# Mutating a minibinder against a CinA C-terminal domain-containing protein

The target was a CinA C-terminal domain-containing protein from Saccharomycetales.

Target sequence: MAFPPEDITQIVLEIATILRTRKQTLAVSEAACGGLISAYLVSVPGASDFYIGGKLLYSMKTRLKLSGWSENEINNYMGPSEQVALKLARTTKYELGSTFVLSETGFAGPSTALHLKKKNDDDDDDDDDIKHDNESDGVGTVYIGLSGPNGDSSTNYHTGKSDRNVNMSEFAKLGLQFLLEQLQLQK

Starting binder: QTISDETFDRIIKKLLVRYYFALHHGHPPYGLSDEEVEELIAKYSEEELEEIVREFERFFDDYMV

Computed backbone of the complex, before any changes:
Amino acid sequence: MAFPPEDITQIVLEIATILRTRKQTLAVSEAACGGLISAYLVSVPGASDFYIGGKLLYSMKTRLKLSGWSENEINNYMGPSEQVALKLARTTKYELGSTFVLSETGFAGPSTALHLKKKNDDDDDDDDDIKHDNESDGVGTVYIGLSGPNGDSSTNYHTGKSDRNVNMSEFAKLGLQFLLEQLQLQK
Amino acid sequence: QTISDETFDRIIKKLLVRYYFALHHGHPPYGLSDEEVEELIAKYSEEELEEIVREFERFFDDYMV
Repeated sequence: MAFPPEDITQIVLEIATILRTRKQTLAVSEAACGGLISAYLVSVPGASDFYIGGKLLYSMKTRLKLSGWSENEINNYMGPSEQVALKLARTTKYELGSTFVLSETGFAGPSTALHLKKKNDDDDDDDDDIKHDNESDGVGTVYIGLSGPNGDSSTNYHTGKSDRNVNMSEFAKLGLQFLLEQLQLQK
Repeated sequence: QTISDETFDRIIKKLLVRYYFALHHGHPPYGLSDEEVEELIAKYSEEELEEIVREFERFFDDYMV
């Protein structure tokens, strides 16, 4: 199987053409994708013309430590969301000085049936399903942020899938598709 | 970036404990004050708290990325 996949190759070649033509640069803040977004971008020969680097913020501790956020912002971290994706994009753009930053954070899965430590009260049977509080998003949800010279944008996607490997790949593709769409809307 | 390592580690422990109580005891995580979290922490031995933090951190790292 080719790397990148043919459809992704088309996407990154178009991104590269646009950025080179405009003399613009890109950095990436990755999490659930594990570095796939960056790997796809640098697969383009001459990627140094537009791709400058990024962050891979896998663990929560690493994500917050390297976030560039204030203490208050770290204190209020609530897991993946569009607002988190936007904040990661903004601080990465400030730190690296690229024209654009594409960011991603999400839930690649699978749903983990972790046996958390037993509740102190065994009579809390109605809450024995351990779920993330107030999540509108299950496994297969990704949040994408983009910070650029004309402002910031964000979106979310739901793959409807629970396979972690499938979700990683789909998140990376969706993030790159979003970037391409945003570049095509701008000059 | 200007946050000391000690302050950062304290914040991370509080976040992990707050989410643990939200998930395990049905509390909304944003409805717990820092004082309430400290009161809940006081109910556990240091060894129990370290196990909670370690176990939940692994869950958090694999699920919410």

Every structure and change in binding described here was computed, not measured.

## Variant 1

The model said that mutating the binder's aspartate 5 to phenylalanine, proline 28 to isoleucine, proline 29 to valine and phenylalanine 60 to lysine weakened the interface. Phe5 lay against target Lys65 but could not keep the salt bridge. Phe60 had packed against target Met60 and Tyr77, whereas Lys60 only grazed the methionine, and the pose shifted. A charge probably suited that hydrophobic patch poorly. The starting design remained the incumbent.

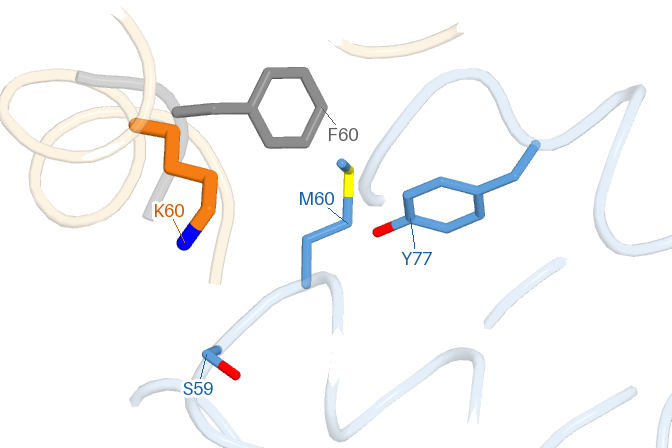
Phenylalanine 60 to lysine near target Ser59, Met60 and Tyr77, with the old side chain gray, the new one orange and target residues blue. Throughout, dashed lines are the polar contacts of just the one model drawn; some don't hold up in repeat predictions, and the text doesn't count them.

## Variant 2

Think of aspartate 5 to leucine, tyrosine 20 to proline and isoleucine 52 to valine as a large predicted downgrade to binding. No reliable pose emerged, so contacts could not explain the loss. Leucine could not form a salt bridge with target Lys65, and proline may have disrupted the binder's first helix. The incumbent stayed.

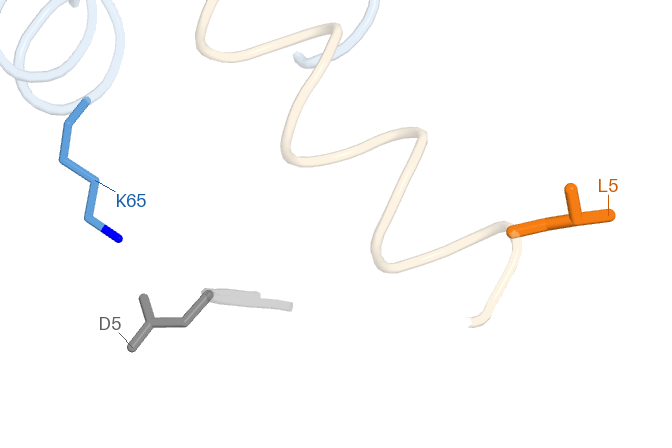
Aspartate 5 to leucine beside target Lys65, with the variant laid onto the earlier design's pose.

## Variant 3

There was reason to expect that proline 29 to arginine, glutamate 57 to arginine, aspartate 62 to tyrosine and methionine 64 to tyrosine made binding weaker. Again the pose was uncertain. Asp62 had hydrogen-bonded to target Tyr58 and Arg164, and Met64 had rested on target Gly79, Pro80 and Phe107. Two rigid rings may have fitted badly there, and the variant was dropped.

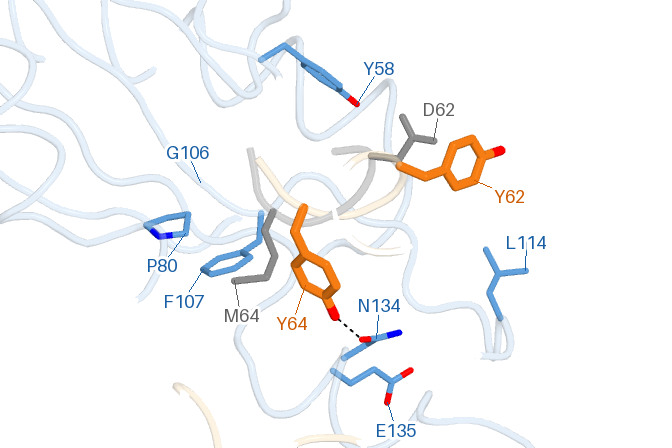
Methionine 64 to tyrosine and aspartate 62 to tyrosine, with target residues including Tyr58, Pro80 and Phe107.

## Variant 4

According to the model, glutamate 51 to histidine, aspartate 61 to glutamate and tyrosine 63 to leucine left the interface about as strong as before. Glu61 lost the aspartate's hydrogen bonds to target Tyr58 and Met60. Meanwhile Leu63 kept target Phe107 and added Thr112, and the binder's Asp62 gained a salt bridge to target Arg164. These changes may have cancelled, and the incumbent stood.

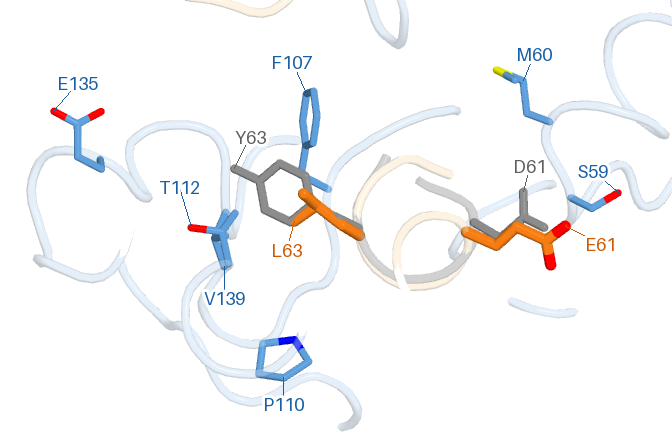
Tyrosine 63 to leucine and aspartate 61 to glutamate, with target residues including Ser59, Met60, Phe107 and Thr112.

## Variant 5

Aspartate 5 to glutamate, tyrosine 30 to lysine, glutamate 55 to methionine and phenylalanine 56 to methionine amounted to a predicted upgrade. In the binder's third helix, Met55 and Met56 settled onto target Leu116 and Leu114, where their predecessors had made little or no contact. Binder Tyr20 also reached Leu116, and Lys30 still lay against target Met78. Covering the leucines with flexible nonpolar chains plausibly outweighed the lost salt bridge at position 5. This became the incumbent.

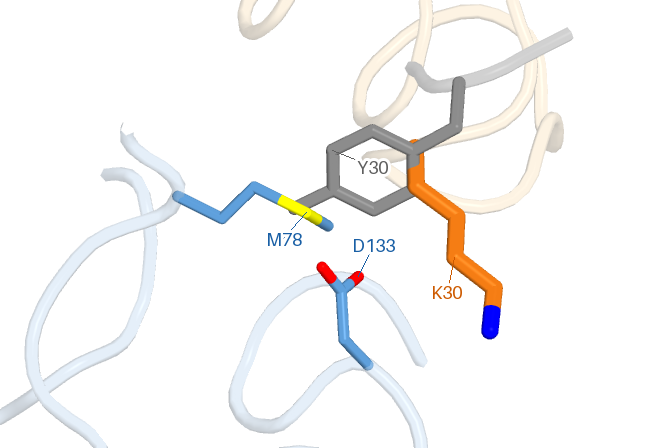
Tyrosine 30 to lysine beside target Met78 and Asp133.

## Variant 6

With isoleucine 12 to valine, phenylalanine 59 to tyrosine and tyrosine 63 to asparagine, binding was expected to be neither stronger nor weaker. Val12 still touched target Met60 and Lys61, and Tyr59 kept target Thr112 and Leu114. Asn63 traded target Gly109 and Ser111 for Thr112. The first two mutations were conservative, which fitted the outcome, and none was kept.

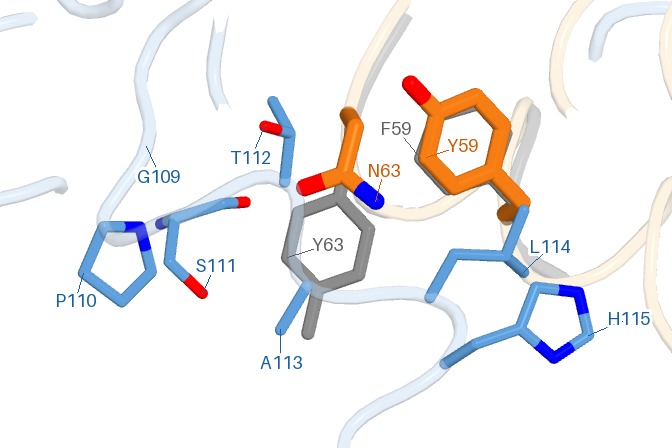
Tyrosine 63 to asparagine and phenylalanine 59 to tyrosine along target Gly109 to His115.

## Variant 7

The model indicated that glutamate 5 to aspartate, isoleucine 11 to leucine, histidine 24 to lysine and glutamate 57 to leucine strengthened the interface. Asp5 restored the salt bridge to target Lys65, and Leu11 exchanged target Asn75 for Ile74. Lys24 hydrogen-bonded to the backbone of target Lys117, while Leu57 packed against target Lys61, presumably along its hydrocarbon stem. Any of these could have helped, and all four entered the incumbent.

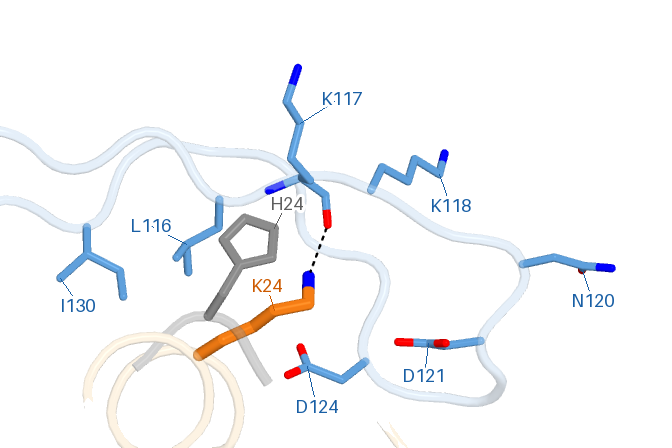
Histidine 24 to lysine, with target residues including Leu116, Lys117 and Lys118.

## Variant 8

Think of isoleucine 3 to asparagine, phenylalanine 8 to tyrosine and tyrosine 63 to lysine as a steep downgrade in predicted binding. Asn3 let go of target Glu71, and Tyr8 lost target Lys61. Lys63 kept target Phe107 but gave up Pro110, Ser111 and Val139. Binder Phe60 also left target Tyr77. Making three packing residues more polar probably loosened the fit, and the incumbent held.

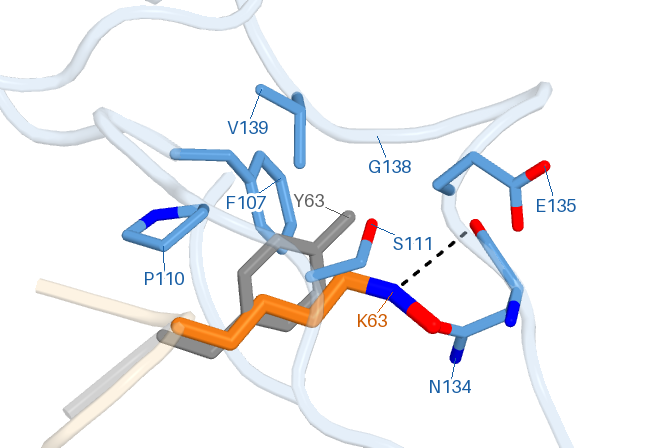
Tyrosine 63 to lysine, with target residues including Phe107, Pro110, Ser111 and Val139.

## Variant 9

There was reason to expect that leucine 15 to valine, leucine 23 to alanine and aspartate 62 to glutamate made binding stronger. Val15 retained target Met60 and Tyr77 and added Asn75, which also gained contacts from binder Leu11 and Asp34. The smaller side chain may have let the helix seat more closely. Glu62, longer by one carbon, made a salt bridge with target Arg164, while position 23 remained marginal. This variant became the incumbent.

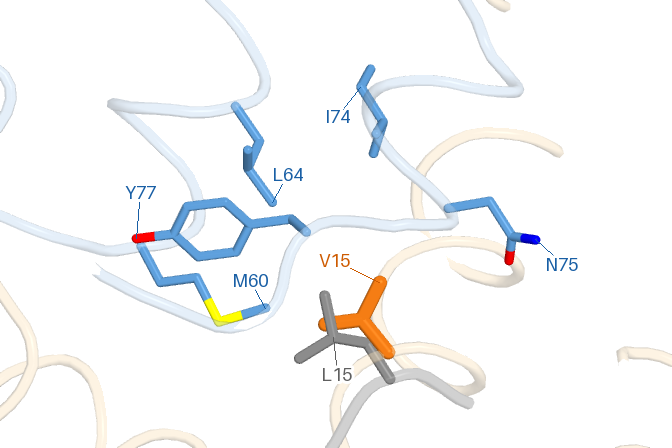
Leucine 15 to valine among target Met60, Leu64, Ile74, Asn75 and Tyr77.

## Variant 10

The model said that phenylalanine 8 to tyrosine, tyrosine 63 to asparagine and valine 65 to tryptophan greatly weakened the interface. The terminal Val65 had nestled against target Ala31, Ala32 and Tyr58, with backbone hydrogen bonds to Arg63, Thr105 and Gly106. Trp65 kept only Arg63 of these, moving onto target Phe107 and Thr112, and the pose shifted. The indole was probably too large for that niche. Tyr8 again lost target Lys61 and remained a suspect too, whereas Asn63 had been tolerated in variant 6. Nothing was carried forward.

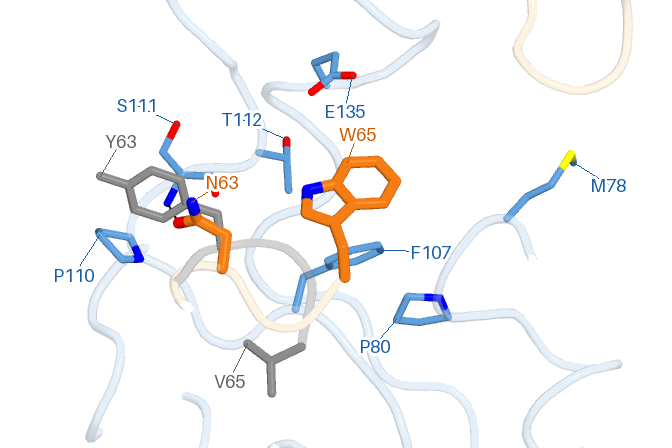
Valine 65 to tryptophan and tyrosine 63 to asparagine near target Phe107, Ser111 and Thr112, with the old binder laid onto the new pose.

## Variant 11

Threonine 7 to histidine, leucine 11 to phenylalanine and valine 15 to phenylalanine came out as a major predicted downgrade. Phe11 kept target Glu71, Ile74 and Asn75, and His7 only brushed Glu71, as threonine had. Both position 15 and binder Asp34 lost Asn75. Those modest changes hardly explained so large a drop, though two rings on one helix face may have crowded the target. The incumbent stayed.

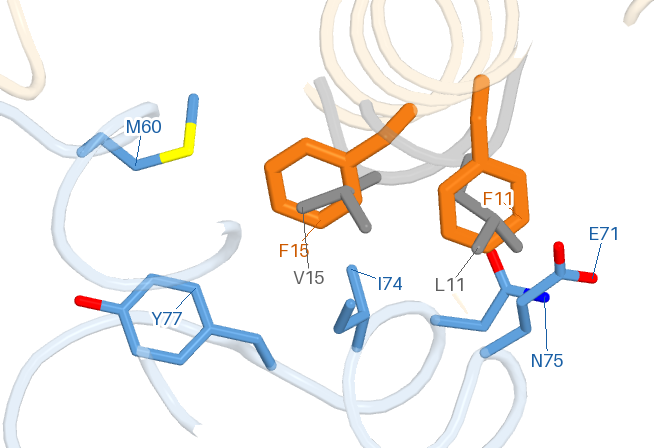
Valine 15 to phenylalanine and leucine 11 to phenylalanine against target Met60, Glu71, Ile74, Asn75 and Tyr77.

## Variant 12

With lysine 14 to methionine, phenylalanine 59 to tyrosine and valine 65 to threonine, there was reason to expect stronger binding. Thr65, similar to valine in shape, kept all its contacts and added a hydrogen bond to the backbone of target Gly106. Tyr59 likewise kept its packing and bonded to the backbone of target Thr112, although it had made no such bond in variant 6. Met14 stayed peripheral. Adding hydroxyls without sacrificing fit was the likely benefit, and all three mutations joined the incumbent.

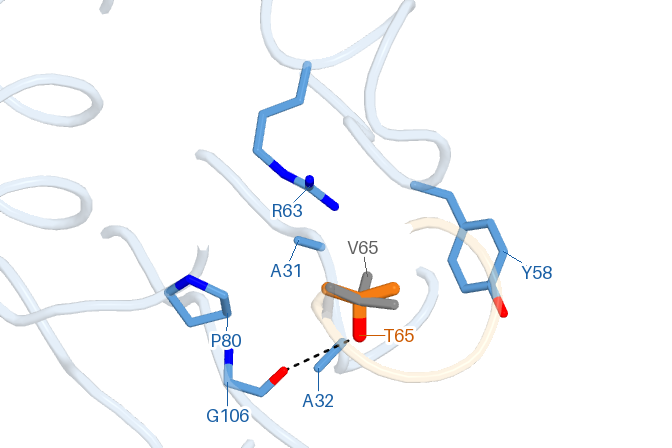
Valine 65 to threonine, with target residues including Ala31, Ala32, Tyr58, Arg63 and Gly106.

## Variant 13

In the model, lysine 30 to serine, aspartate 34 to serine, glutamate 62 to serine and tyrosine 63 to lysine weakened the interface severely. Ser34 preserved the hydrogen bond to target Asn75, but Ser30 scarcely reached target Met78, and Ser62, short and uncharged, lost both bonds to target Arg164. Lys63 left target Ser111 and Thr112 for Phe107. Binder Val15 also lost target Met60 and Tyr77, suggesting widespread loosening. The variant was discarded.

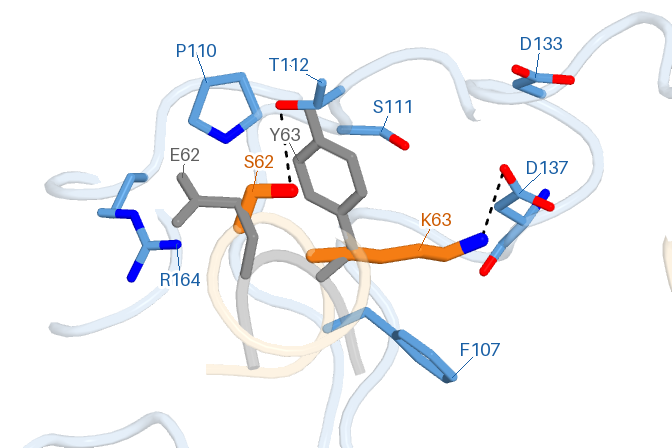
Tyrosine 63 to lysine and glutamate 62 to serine, with target residues including Phe107, Ser111, Thr112 and Arg164.

## Variant 14

Think of leucine 16 to lysine, glutamate 51 to valine, leucine 57 to valine and tyrosine 59 to phenylalanine as a large downgrade to computed binding. The model found no dependable pose. Phe59 had served in earlier incumbents, so suspicion fell more on Lys16, which put a charge where leucine had covered target Met60. Val57 may also have fallen short of target Lys61. The incumbent remained.

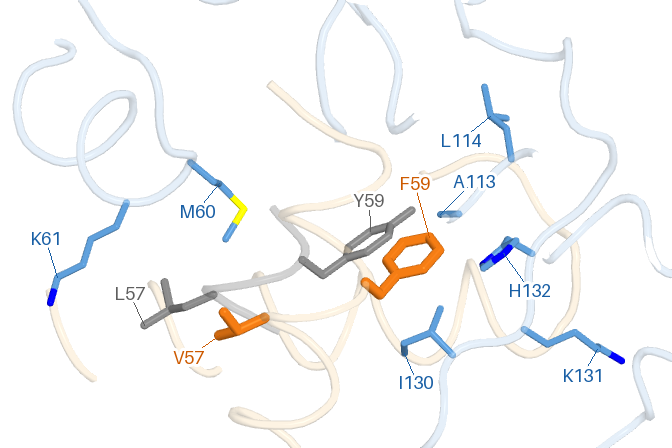
Tyrosine 59 to phenylalanine and leucine 57 to valine, with target residues including Met60, Lys61 and Leu114.

## Variant 15

There was reason to expect that leucine 11 to asparagine, valine 15 to leucine, methionine 55 to isoleucine and tyrosine 59 to threonine made binding much weaker. Asn11 hydrogen-bonded to target Glu71 but lost Ile74, and Leu15 touched only target Tyr77. Ile55 kept target Leu116, while Thr59 abandoned target Thr112 and Leu114 for Leu116. New polar contacts apparently did not repay the lost packing, and the incumbent was retained.

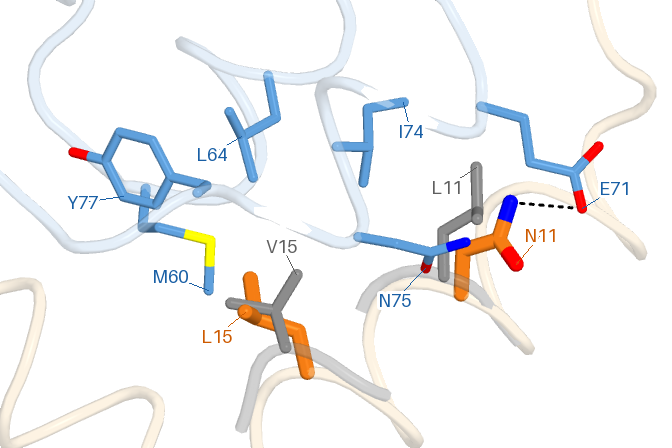
Valine 15 to leucine and leucine 11 to asparagine against target Met60, Leu64, Glu71, Ile74, Asn75 and Tyr77.

## The final design

Variant 12 was the best overall, combining the mutations from variants 5, 7, 9 and 12. Its interface was confidently modelled, and its predicted binding was far better than the starting design's.

Final binder: QTISDETFDRLIKMVLVRYYFAAKHGHPPKGLSDEEVEELIAKYSEEELEEIVRMMLRYFDEYMT

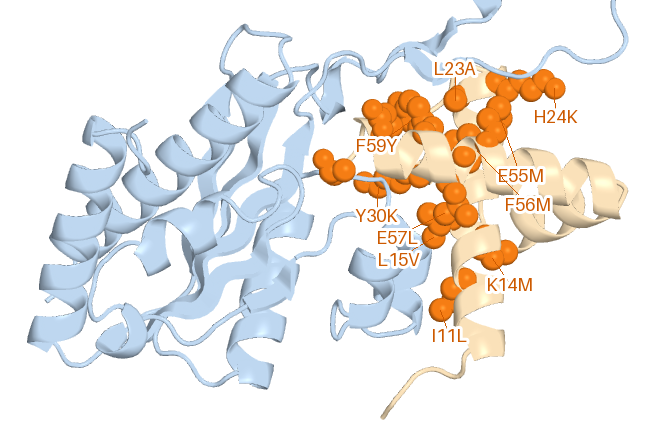
The whole final complex, with the target pale blue, the binder pale orange and side chains that differ from the start as orange spheres.

## What the target wanted

Because mutations always came in groups, these preferences were inferences. Along the target's helices, from Met60 to Asn75, and at neighbouring Tyr77, the predictions favored nonpolar binder residues: Phe8, Leu11, Ile12, Val15, Leu16, Leu57 and Phe60. Over target Leu114 and Leu116, they favored methionines at 55 and 56 and an aromatic ring at 59.

They also favored acids at binder positions 5 and 62, facing target Lys65 and Arg164. The binder's tail did best with Asp61 bonded to target Tyr58 and Met60, Met64 on target Pro80 and Phe107, and a small threonine at 65 bonded to target Gly106.

The predictions argued against bulky rings at 11, 15, 64 and 65, tyrosine at 8, lysine at 16, 60 or 63, and proline within the first helix.